The target was a helix-turn-helix protein from Algoriphagus antarcticus.

Target sequence: MVDLKLITEEDMRLISSRIETLEKKLAELIQEKLSASVDKDFISVKEFIDLIGVSRSTFENMKKEAEPDRFRVDFRKRGRKVFVPYTEVDRFFNQN

Starting nanobody sequence: QVQLQESGGGLVQAGGSLRLSCAASGSILSFARLGWYRQAPGKQRELVAVIAGELTYYADSVKGRFTISRDNAKNTVYLQMDSLRPEDTAVYYCNAWKSDPYGTHYWGQGTQVTVSS

Predicted complex (target, then binder):
């Protein structure tokens, strides 16, 4: 004989609360993983220009470089901050 | 005019260590960026490491095994190479360039590093 139990409103509230808690924990884990990945793969504009030896003004021109045989820097915006892929350092120094 | 001279290359067994030196004929303080490149037979020259002030950059293939450093008083740049592998076999070149990124690169003549298995 199958034992049948009614799901109460209290049971539904408990289940909903646990789902909400799990969703919050999942969102936190996703954010943590995304933040770690970004830090690993990107550097700041300041770090980039200090490594390659250009002024901030020159960097801004490199973002807009139109000539196909000149270096055009790739970049990403994240909110109000600009980041440069870490591999752009390799690409800059290997372009010759 | 600046001249660069590498030394410290040679034959070493896998897992071993070497330290390369690059002596400059002028003050390396005038070069904001100094680095090491390598070229294996039949391959393109590739960046190994860069030093700029306190900042360093390493190619992924050498990160954690190689360390670039400089001694401004001796006008010398170093590459400490640990945990060497056969794929590290190449001619290693010292490089310096002016703070103008479109200016002249200065290259040494290269030093051979051979890693036997």
């Amino acid at each position: 004989m199958v034992d049948l139990k009614l799901i109460t409103e209290e049971d539904m509230r408990l289940i909903s609360s646990r789902i909400e808690t799990l969703e919050k924990k999942l969102a936190e884990l996703i954010q943590e993983k995304l933040s770690a990945s970004v830090d690993k793969d990107f550097i700041s504009v300041k770090e980039f220009i200090d490594l390659i030896g250009v002024s901030r003004s020159t960097f801004e021109n490199m973002k807009k470089e139109a000539e196909p045989d000149r270096f055009r820097v790739d970049f990403r915006k994240r909110g109000r901050k600009v980041f440069v892929p870490y591999t752009e350092v390799d690409r800059f120094f290997n372009q010759n | 005019q600046v001249q660069l001279q590498e030394s410290g290359g040679g034959l070493v067994q896998a897992g071993g260590s070497l330290r390369l030196s690059c002596a400059a004929s002028g003050s390396i303080l005038s070069f904001a960026r100094l680095g090491w490149y390598r070229q294996a037979p039949g391959k393109q020259r590739e960046l190994v490491a860069v030093i700029a002030g306190e900042l360093t950059y390493y190619a992924d293939s050498v990160k954690g095994r190689f360390t670039i450093s400089r001694d401004n008083a001796k006008n010398t740049v170093y590459l400490q190479m640990d945990s060497l592998r056969p794929e590290d076999t190449a001619v290693y070149y010292c490089n310096a360039w002016k703070s103008d990124p479109y200016g002249t690169h200065y290259w040494g003549q290269g030093t051979q590093v051979t890693v036997s298995s």

Every structure and every effect on binding described here came from a computer prediction, not a laboratory measurement.

## Mutant 1: Tyr57Asn

We begin in the binder's CDR2 with Tyr57Asn, numbering each chain sequentially. The tyrosine lay against the target's Leu51, Tyr86, Val89 and Asp90, hydrogen-bonding to that aspartate. The mutant showed a predicted loss in affinity, so the starting sequence remained the working design. No reliable pose emerged, but asparagine was probably too small to cover this patch.

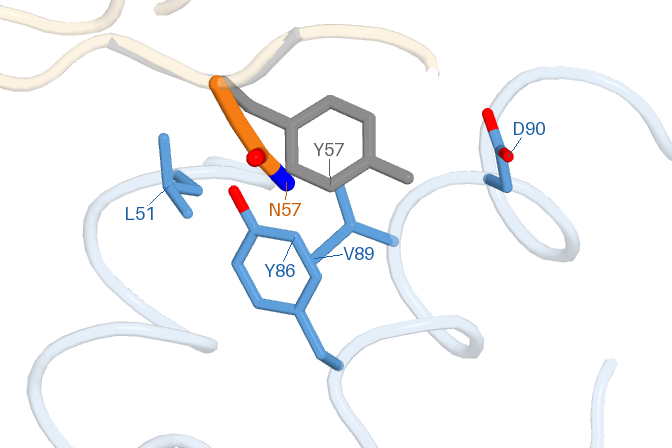
Tyr57Asn overlaid on the earlier pose, with the old side chain gray, the new one orange, and target Leu51, Tyr86, Val89 and Asp90 blue. These views use one predicted model apiece and draw its polar contacts as dashes; the text follows the consensus of the predictions, so the two can differ.

## Mutant 2: Leu55Ile

Leu55Ile changed a nearby binder leucine that rested on target Glu47, Asp50 and Leu51. The binder was predicted to bind about equally well, and leucine stayed. The mutant's placement was uncertain, though similar size and greasiness may explain the tolerance.

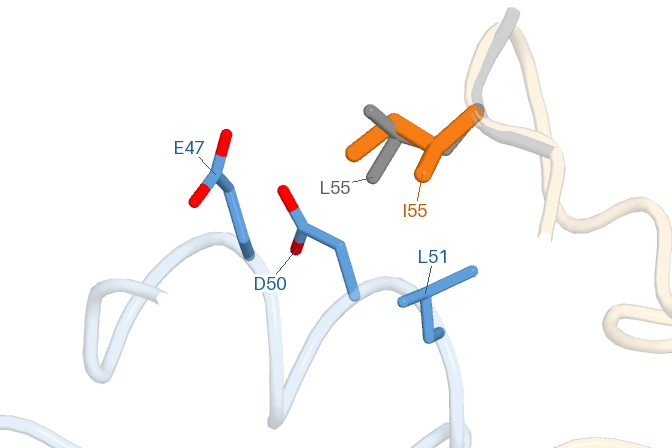
Leu55Ile overlaid on the earlier pose, beside target Glu47, Asp50 and Leu51.

## Mutant 3: Tyr57His

Tyr57His returned to the binder tyrosine that covered target Leu51, Tyr86, Val89 and Asp90. The predicted outcome was a gain of affinity, and this became the working design.

Histidine kept those contacts and hydrogen-bonded to both Asp90 and Tyr86. The backbone of binder Tyr58 also bonded to target Tyr86, while binder Arg33 lost its bond to target Ile49 and its packing against Asp50. A compact ring with polar nitrogens seemed to suit this partly greasy, partly polar patch.

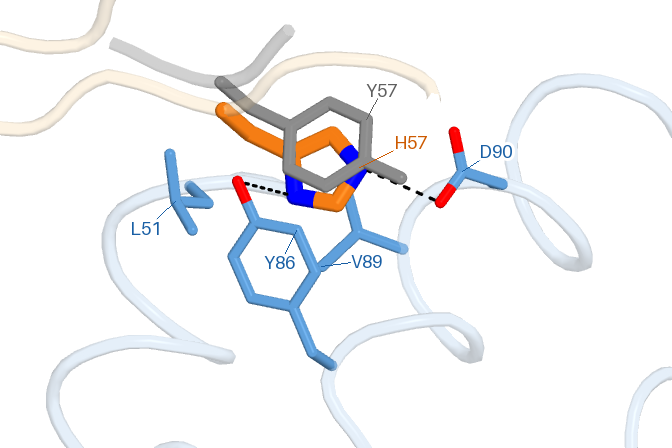
Tyr57His among target Leu51, Tyr86, Val89 and Asp90.

## Mutant 4: Leu55Tyr

Leu55Tyr put a ring where the binder's leucine met target Glu47, Asp50 and Leu51. In the prediction, it came out behind the working design. Tyrosine reached target Ile43 and Tyr86 but left Asp50, and binder Val50 lost touch with target Phe93. The extra bulk may have disturbed the neighboring fit.

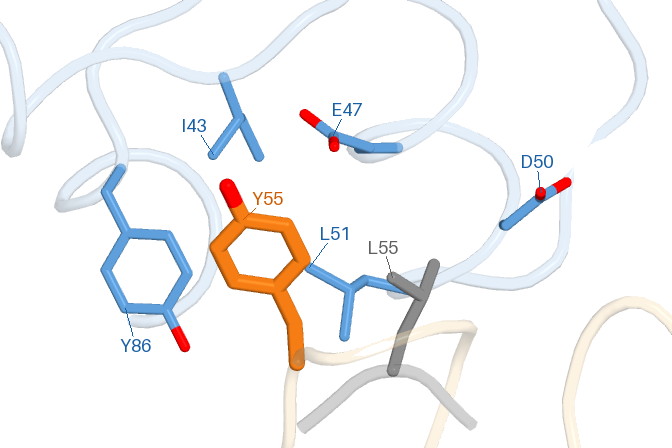
Leu55Tyr with target Ile43, Glu47, Asp50, Leu51 and Tyr86.

## Mutant 5: His57Trp

His57Trp enlarged the binder ring that hydrogen-bonded to target Tyr86 and Asp90. Judged against the working design, its modelled hold was looser. Tryptophan covered the same residues and bonded to the backbone of Tyr86, but the Asp90 bond disappeared, as did a backbone bond from binder Leu47 to target Asn94. Covering the patch was apparently not enough.

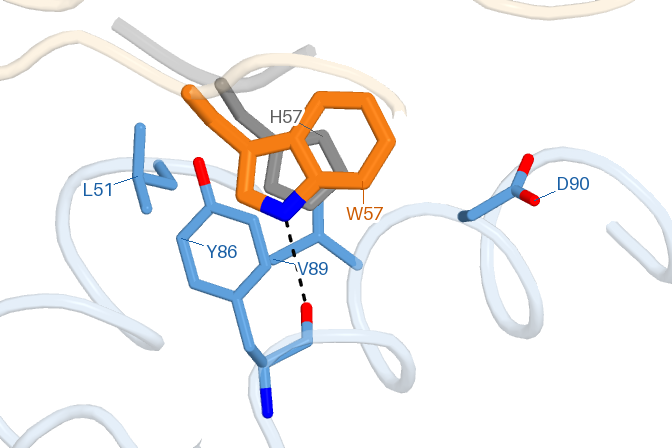
His57Trp against target Leu51, Tyr86, Val89 and Asp90.

## Mutant 6: Tyr102Ile

Over in CDR3, Tyr102Ile replaced a binder ring that leaned on target Phe92. The computed result was a loss in affinity. Isoleucine found no lasting contact, and the bond between binder Tyr58 and target Tyr86 was among the losses elsewhere. The shorter side chain probably could not reach the phenylalanine.

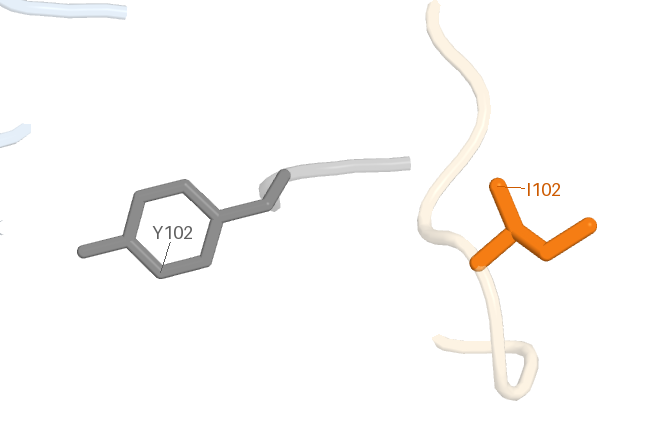
Tyr102Ile, with the old binder superimposed on the new pose and no target residue near enough to draw.

## Mutant 7: Pro101Ile

Next door, Pro101Ile changed a binder proline nestled against target Ile52, Gly53, Val54 and Phe92. The binder was expected to bind worse. Isoleucine made no stable contact, and binder Tyr102 came away from target Phe92, although binder Arg33 and Tyr37 gained contacts. Proline's rigid ring likely shaped the loop for both itself and its neighbor.

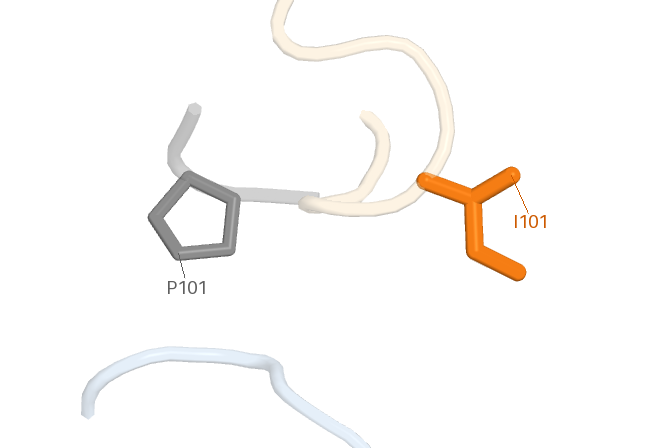
Pro101Ile, with the old binder superimposed on the new pose and no target residue within drawing range.

## Mutant 8: Ser99Pro

Ser99Pro altered a serine in the same binder loop that only grazed target Gly53 and Val54. The prediction was a loss of affinity. There was no dependable pose to explain it, though proline may have forced an unsuitable bend here.

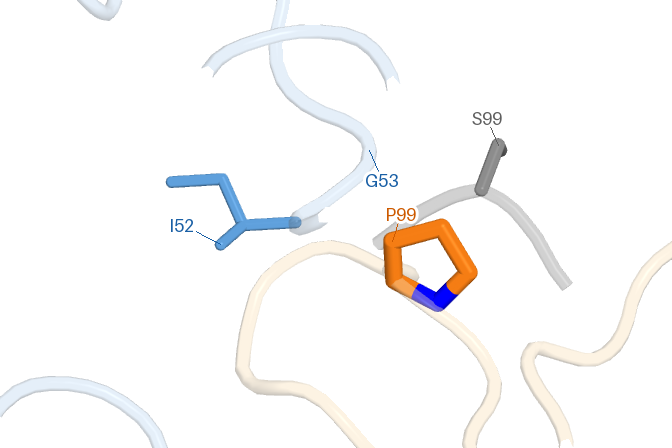
Ser99Pro near target Ile52 and Gly53.

## Mutant 9: Leu55Phe

Leu55Phe again replaced the binder leucine lying on target Glu47, Asp50 and Leu51. It was predicted to fall behind the working design. Phenylalanine touched the same residues, so the contacts did not explain the result. Taken with tyrosine and isoleucine, it suggested that this position preferred a medium aliphatic side chain to a ring.

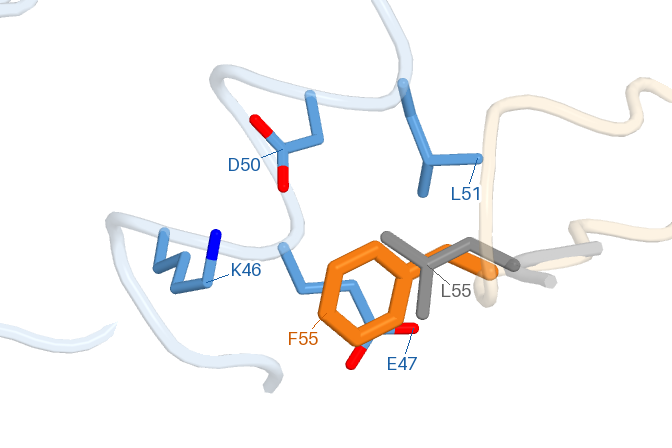
Leu55Phe beside target Lys46, Glu47, Asp50 and Leu51.

## Mutant 10: Val50Arg

Val50Arg introduced a long, charged side chain where the binder's valine sat against target Phe93. The modelled hold was far looser than the working design's. The complex could not be placed with confidence. A plausible reading is that arginine crowded a hydrophobic contact and buried a charge without a partner.

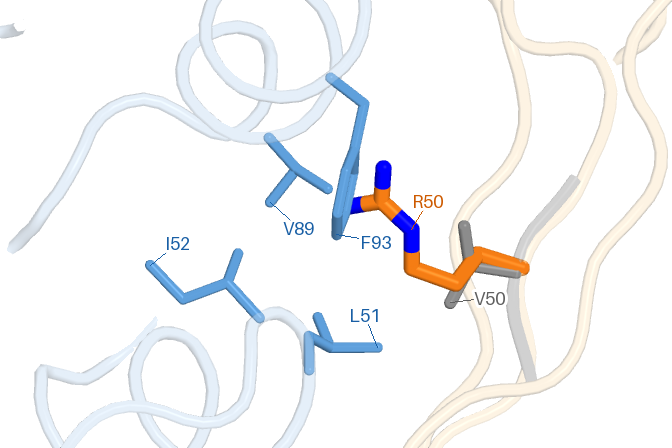
Val50Arg overlaid on the earlier pose, with target Leu51, Ile52, Val89 and Phe93.

## Mutant 11: Ala59Gly

Ala59Gly removed a binder methyl group that just brushed target Asp90. The mutant showed a computed loss in affinity. Glycine had no persistent contact, binder Tyr58 and Tyr102 lost their links to target Tyr86 and Phe92, and binder Asp60 came near the like-charged target Asp90. A more flexible backbone may have let this stretch settle less favorably.

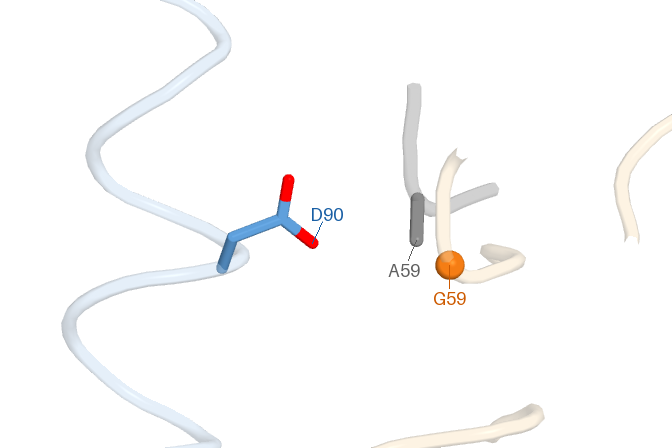
Ala59Gly next to target Asp90.

## Mutant 12: Ser99Glu

Ser99Glu placed an acid where the binder's serine skimmed target Gly53 and Val54. The binder was predicted to bind about as well as before, and serine was retained. Glutamate made only a glancing contact with Gly53. This position probably had room for a longer side chain, even though it had not accepted proline's constraint.

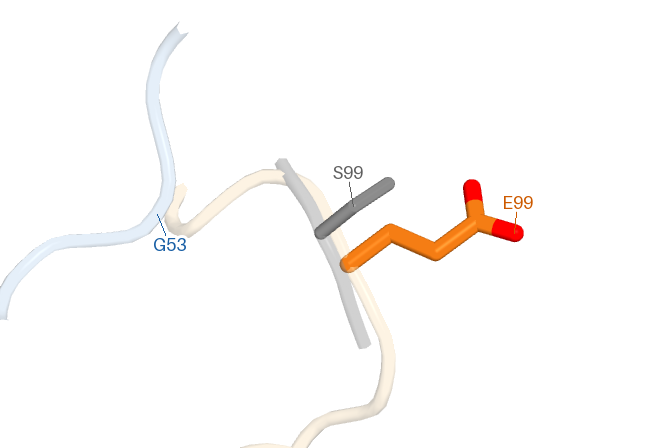
Ser99Glu near target Gly53.

## Mutant 13: Tyr102Leu

Tyr102Leu revisited the binder tyrosine resting on target Phe92. The predicted outcome was reduced affinity. Like isoleucine, leucine held no consistent contact with the target. Hydrophobicity alone seemed a poor substitute for the reach and flat face of an aromatic ring.

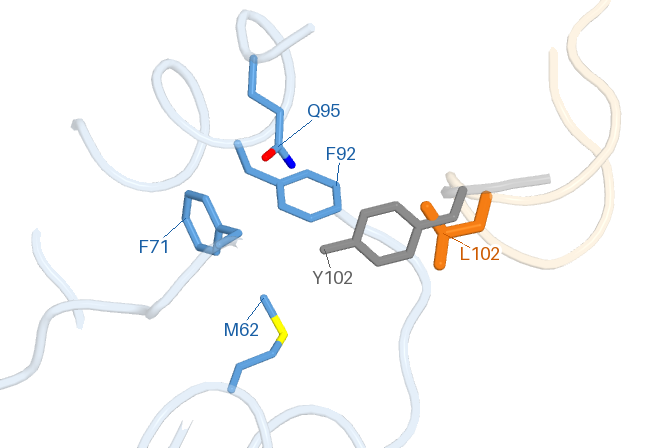
Tyr102Leu with target Met62, Phe71, Phe92 and Gln95.

## Mutant 14: Arg33Tyr

In CDR1, Arg33Tyr replaced a binder arginine that hydrogen-bonded to the backbone of target Asp50 and Leu51 and lay along Leu51, Ile52 and Gly53. The mutant trailed the working design in the prediction.

The pose shifted, with tyrosine bonding to the backbone of target Ile52 and touching Phe92 and Phe93. Binder Ala52 and Leu55 both came off target Leu51. Arginine can donate hydrogen bonds to several carbonyls at a helix end, which a lone hydroxyl probably could not match.

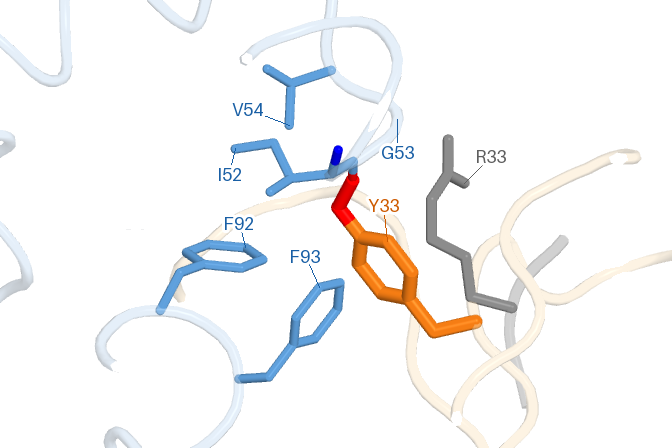
Arg33Tyr, with the old binder superimposed on the new pose, beside target Ile52, Gly53, Val54, Phe92 and Phe93.

## Mutant 15: Thr56Leu

Thr56Leu changed a binder threonine in only faint contact with target Leu51 and Tyr86. Its computed grip was weaker than the working design's. Leucine found no regular partner, and the contacts offered no clear explanation.

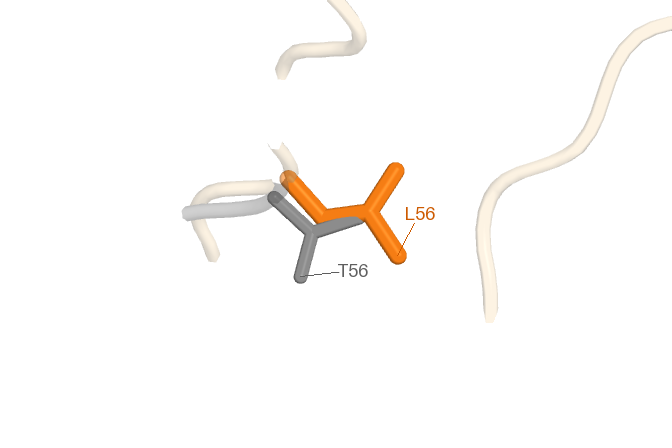
Thr56Leu, with no target residue close enough to appear.

## Mutant 16: Ala52Ser

Ala52Ser added a hydroxyl to a binder alanine that touched target Leu51. The result was a predicted gain in affinity, and the replacement joined His57 in the working design.

Serine hydrogen-bonded to the backbone of target Leu51, and the pose moved. Binder Arg33 traded its bond to the target backbone at Asp50 for bonds at Ile52 and Gly53, while binder Leu55 left target Glu47. A small donor likely satisfied an exposed carbonyl without crowding it.

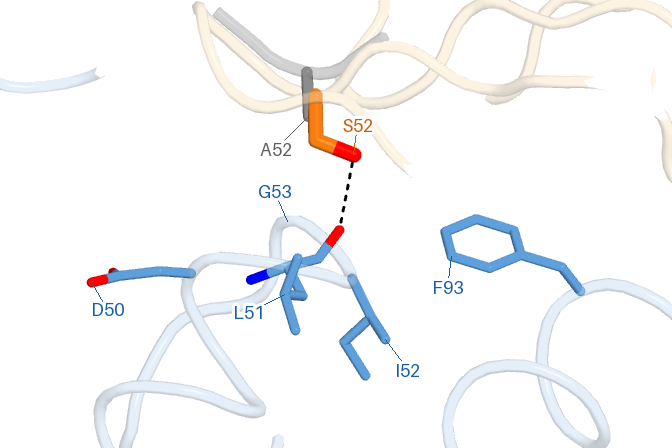
Ala52Ser, with the old binder superimposed on the new pose, among target Asp50, Leu51, Ile52, Gly53 and Phe93.

## Mutant 17: Tyr58Pro

Tyr58Pro replaced a binder tyrosine that by then had no sustained contact with the target. The binder was expected to bind better, and proline was carried into the working design.

The backbone at binder position 58 again hydrogen-bonded to target Tyr86. The pose shifted once more: binder Arg33 and Ser52 bonded to the backbone of target Asp50, Arg33 gave up its newly acquired bonds, and binder Leu55 regained target Glu47. Proline may have held the backbone in a shape suited to binding.

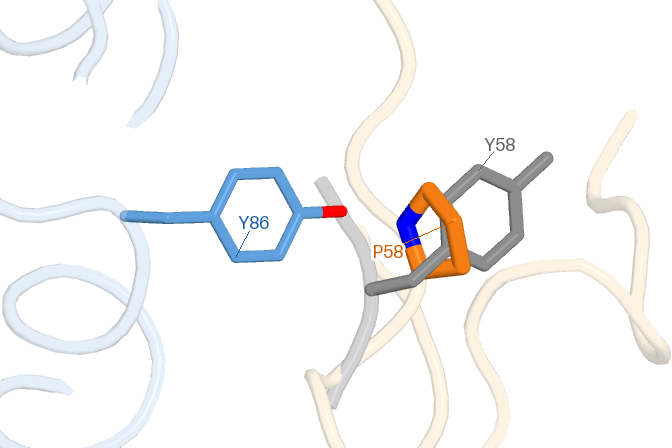
Tyr58Pro, with the old binder superimposed on the new pose, next to target Tyr86.

## Mutant 18: His57Tyr

His57Tyr restored the original residue where the binder's histidine touched target Leu51, Tyr86 and Val89 and bonded to Asp90. The prediction put it far behind the working design.

Tyrosine kept the packing and reached target Phe93, but made no bond to Asp90. Binder Asp60 also left target Tyr86, and binder Lys63 lost a salt bridge to target Asp41. Tyrosine had bonded to Asp90 in the starting design, so perhaps the adjusted interface no longer accommodated its length.

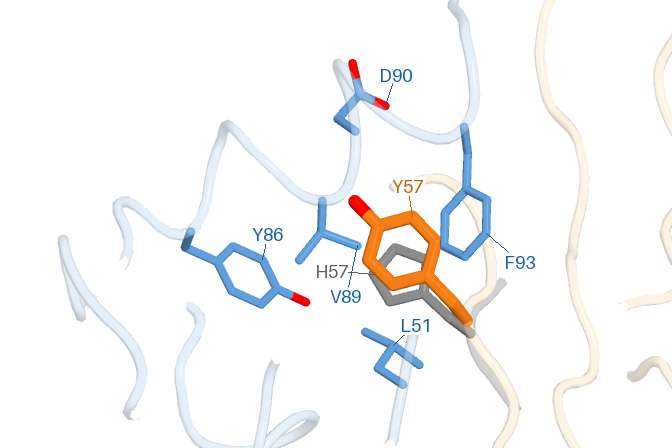
His57Tyr, with the old binder superimposed on the new pose, among target Leu51, Tyr86, Val89, Asp90 and Phe93.

## Mutant 19: His57Met

His57Met put a flexible chain in place of the same binder histidine, which met target Leu51, Tyr86, Val89 and Asp90. Compared with the working design, its predicted hold was far looser. No trustworthy pose was found, but methionine lacks both a ring and a side-chain donor for Asp90, which probably mattered.

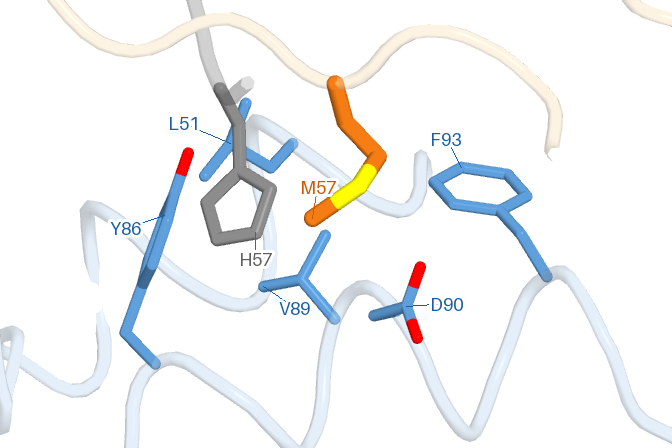
His57Met with target Leu51, Tyr86, Val89, Asp90 and Phe93.

## What this target wanted

The best design overall was Ala52Ser/Tyr57His/Tyr58Pro. It was predicted to bind far better than the starting nanobody, and its interface was modelled with confidence.

Final sequence: QVQLQESGGGLVQAGGSLRLSCAASGSILSFARLGWYRQAPGKQRELVAVISGELTHPADSVKGRFTISRDNAKNTVYLQMDSLRPEDTAVYYCNAWKSDPYGTHYWGQGTQVTVSS

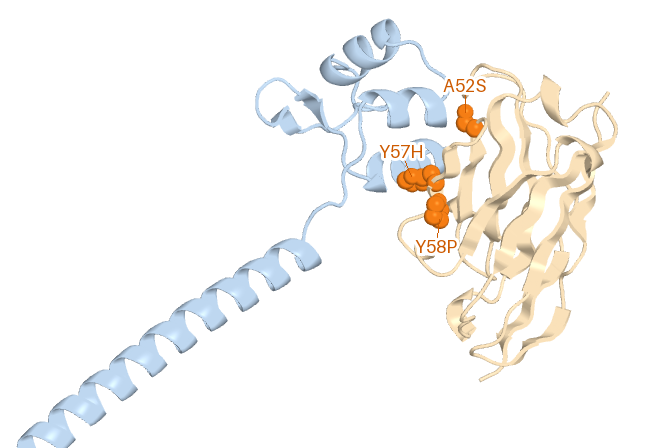
The whole final complex, with the target pale blue, the binder pale orange and the Ala52Ser/Tyr57His/Tyr58Pro side chains as orange spheres.

So what should you take away? At binder position 57, the predictions favored histidine, a compact polar ring that lay on target Leu51, Tyr86 and Val89 while bonding to Asp90. Beside it they favored proline at 58, whose backbone bonded to target Tyr86. They also favored donors for the target backbone around Asp50: a long arginine at binder position 33 and a small serine at 52.

The hydrophobic contacts called for a close fit. Target Phe93 was covered by binder Leu47, Val50 and Trp97, and target Phe92 by the binder's rigid Pro101 and aromatic Tyr102. Binder position 55 did best with leucine or isoleucine. The framework's Asp60 and Lys63 added polar contacts, but like Leu47 and Trp97 they were never varied, so their importance remained untested.

Within the binder, the predictions argued against arginine at 50, aromatic rings at 55, tyrosine at 33, aliphatic side chains at 102, and the larger rings or ringless residues tried at 57. They also disfavored isoleucine at 101, proline at 99, glycine at 59 and leucine at 56. Overall, they favored modest side chains that supplied hydrogen bonds or plausibly steadied a loop over added bulk.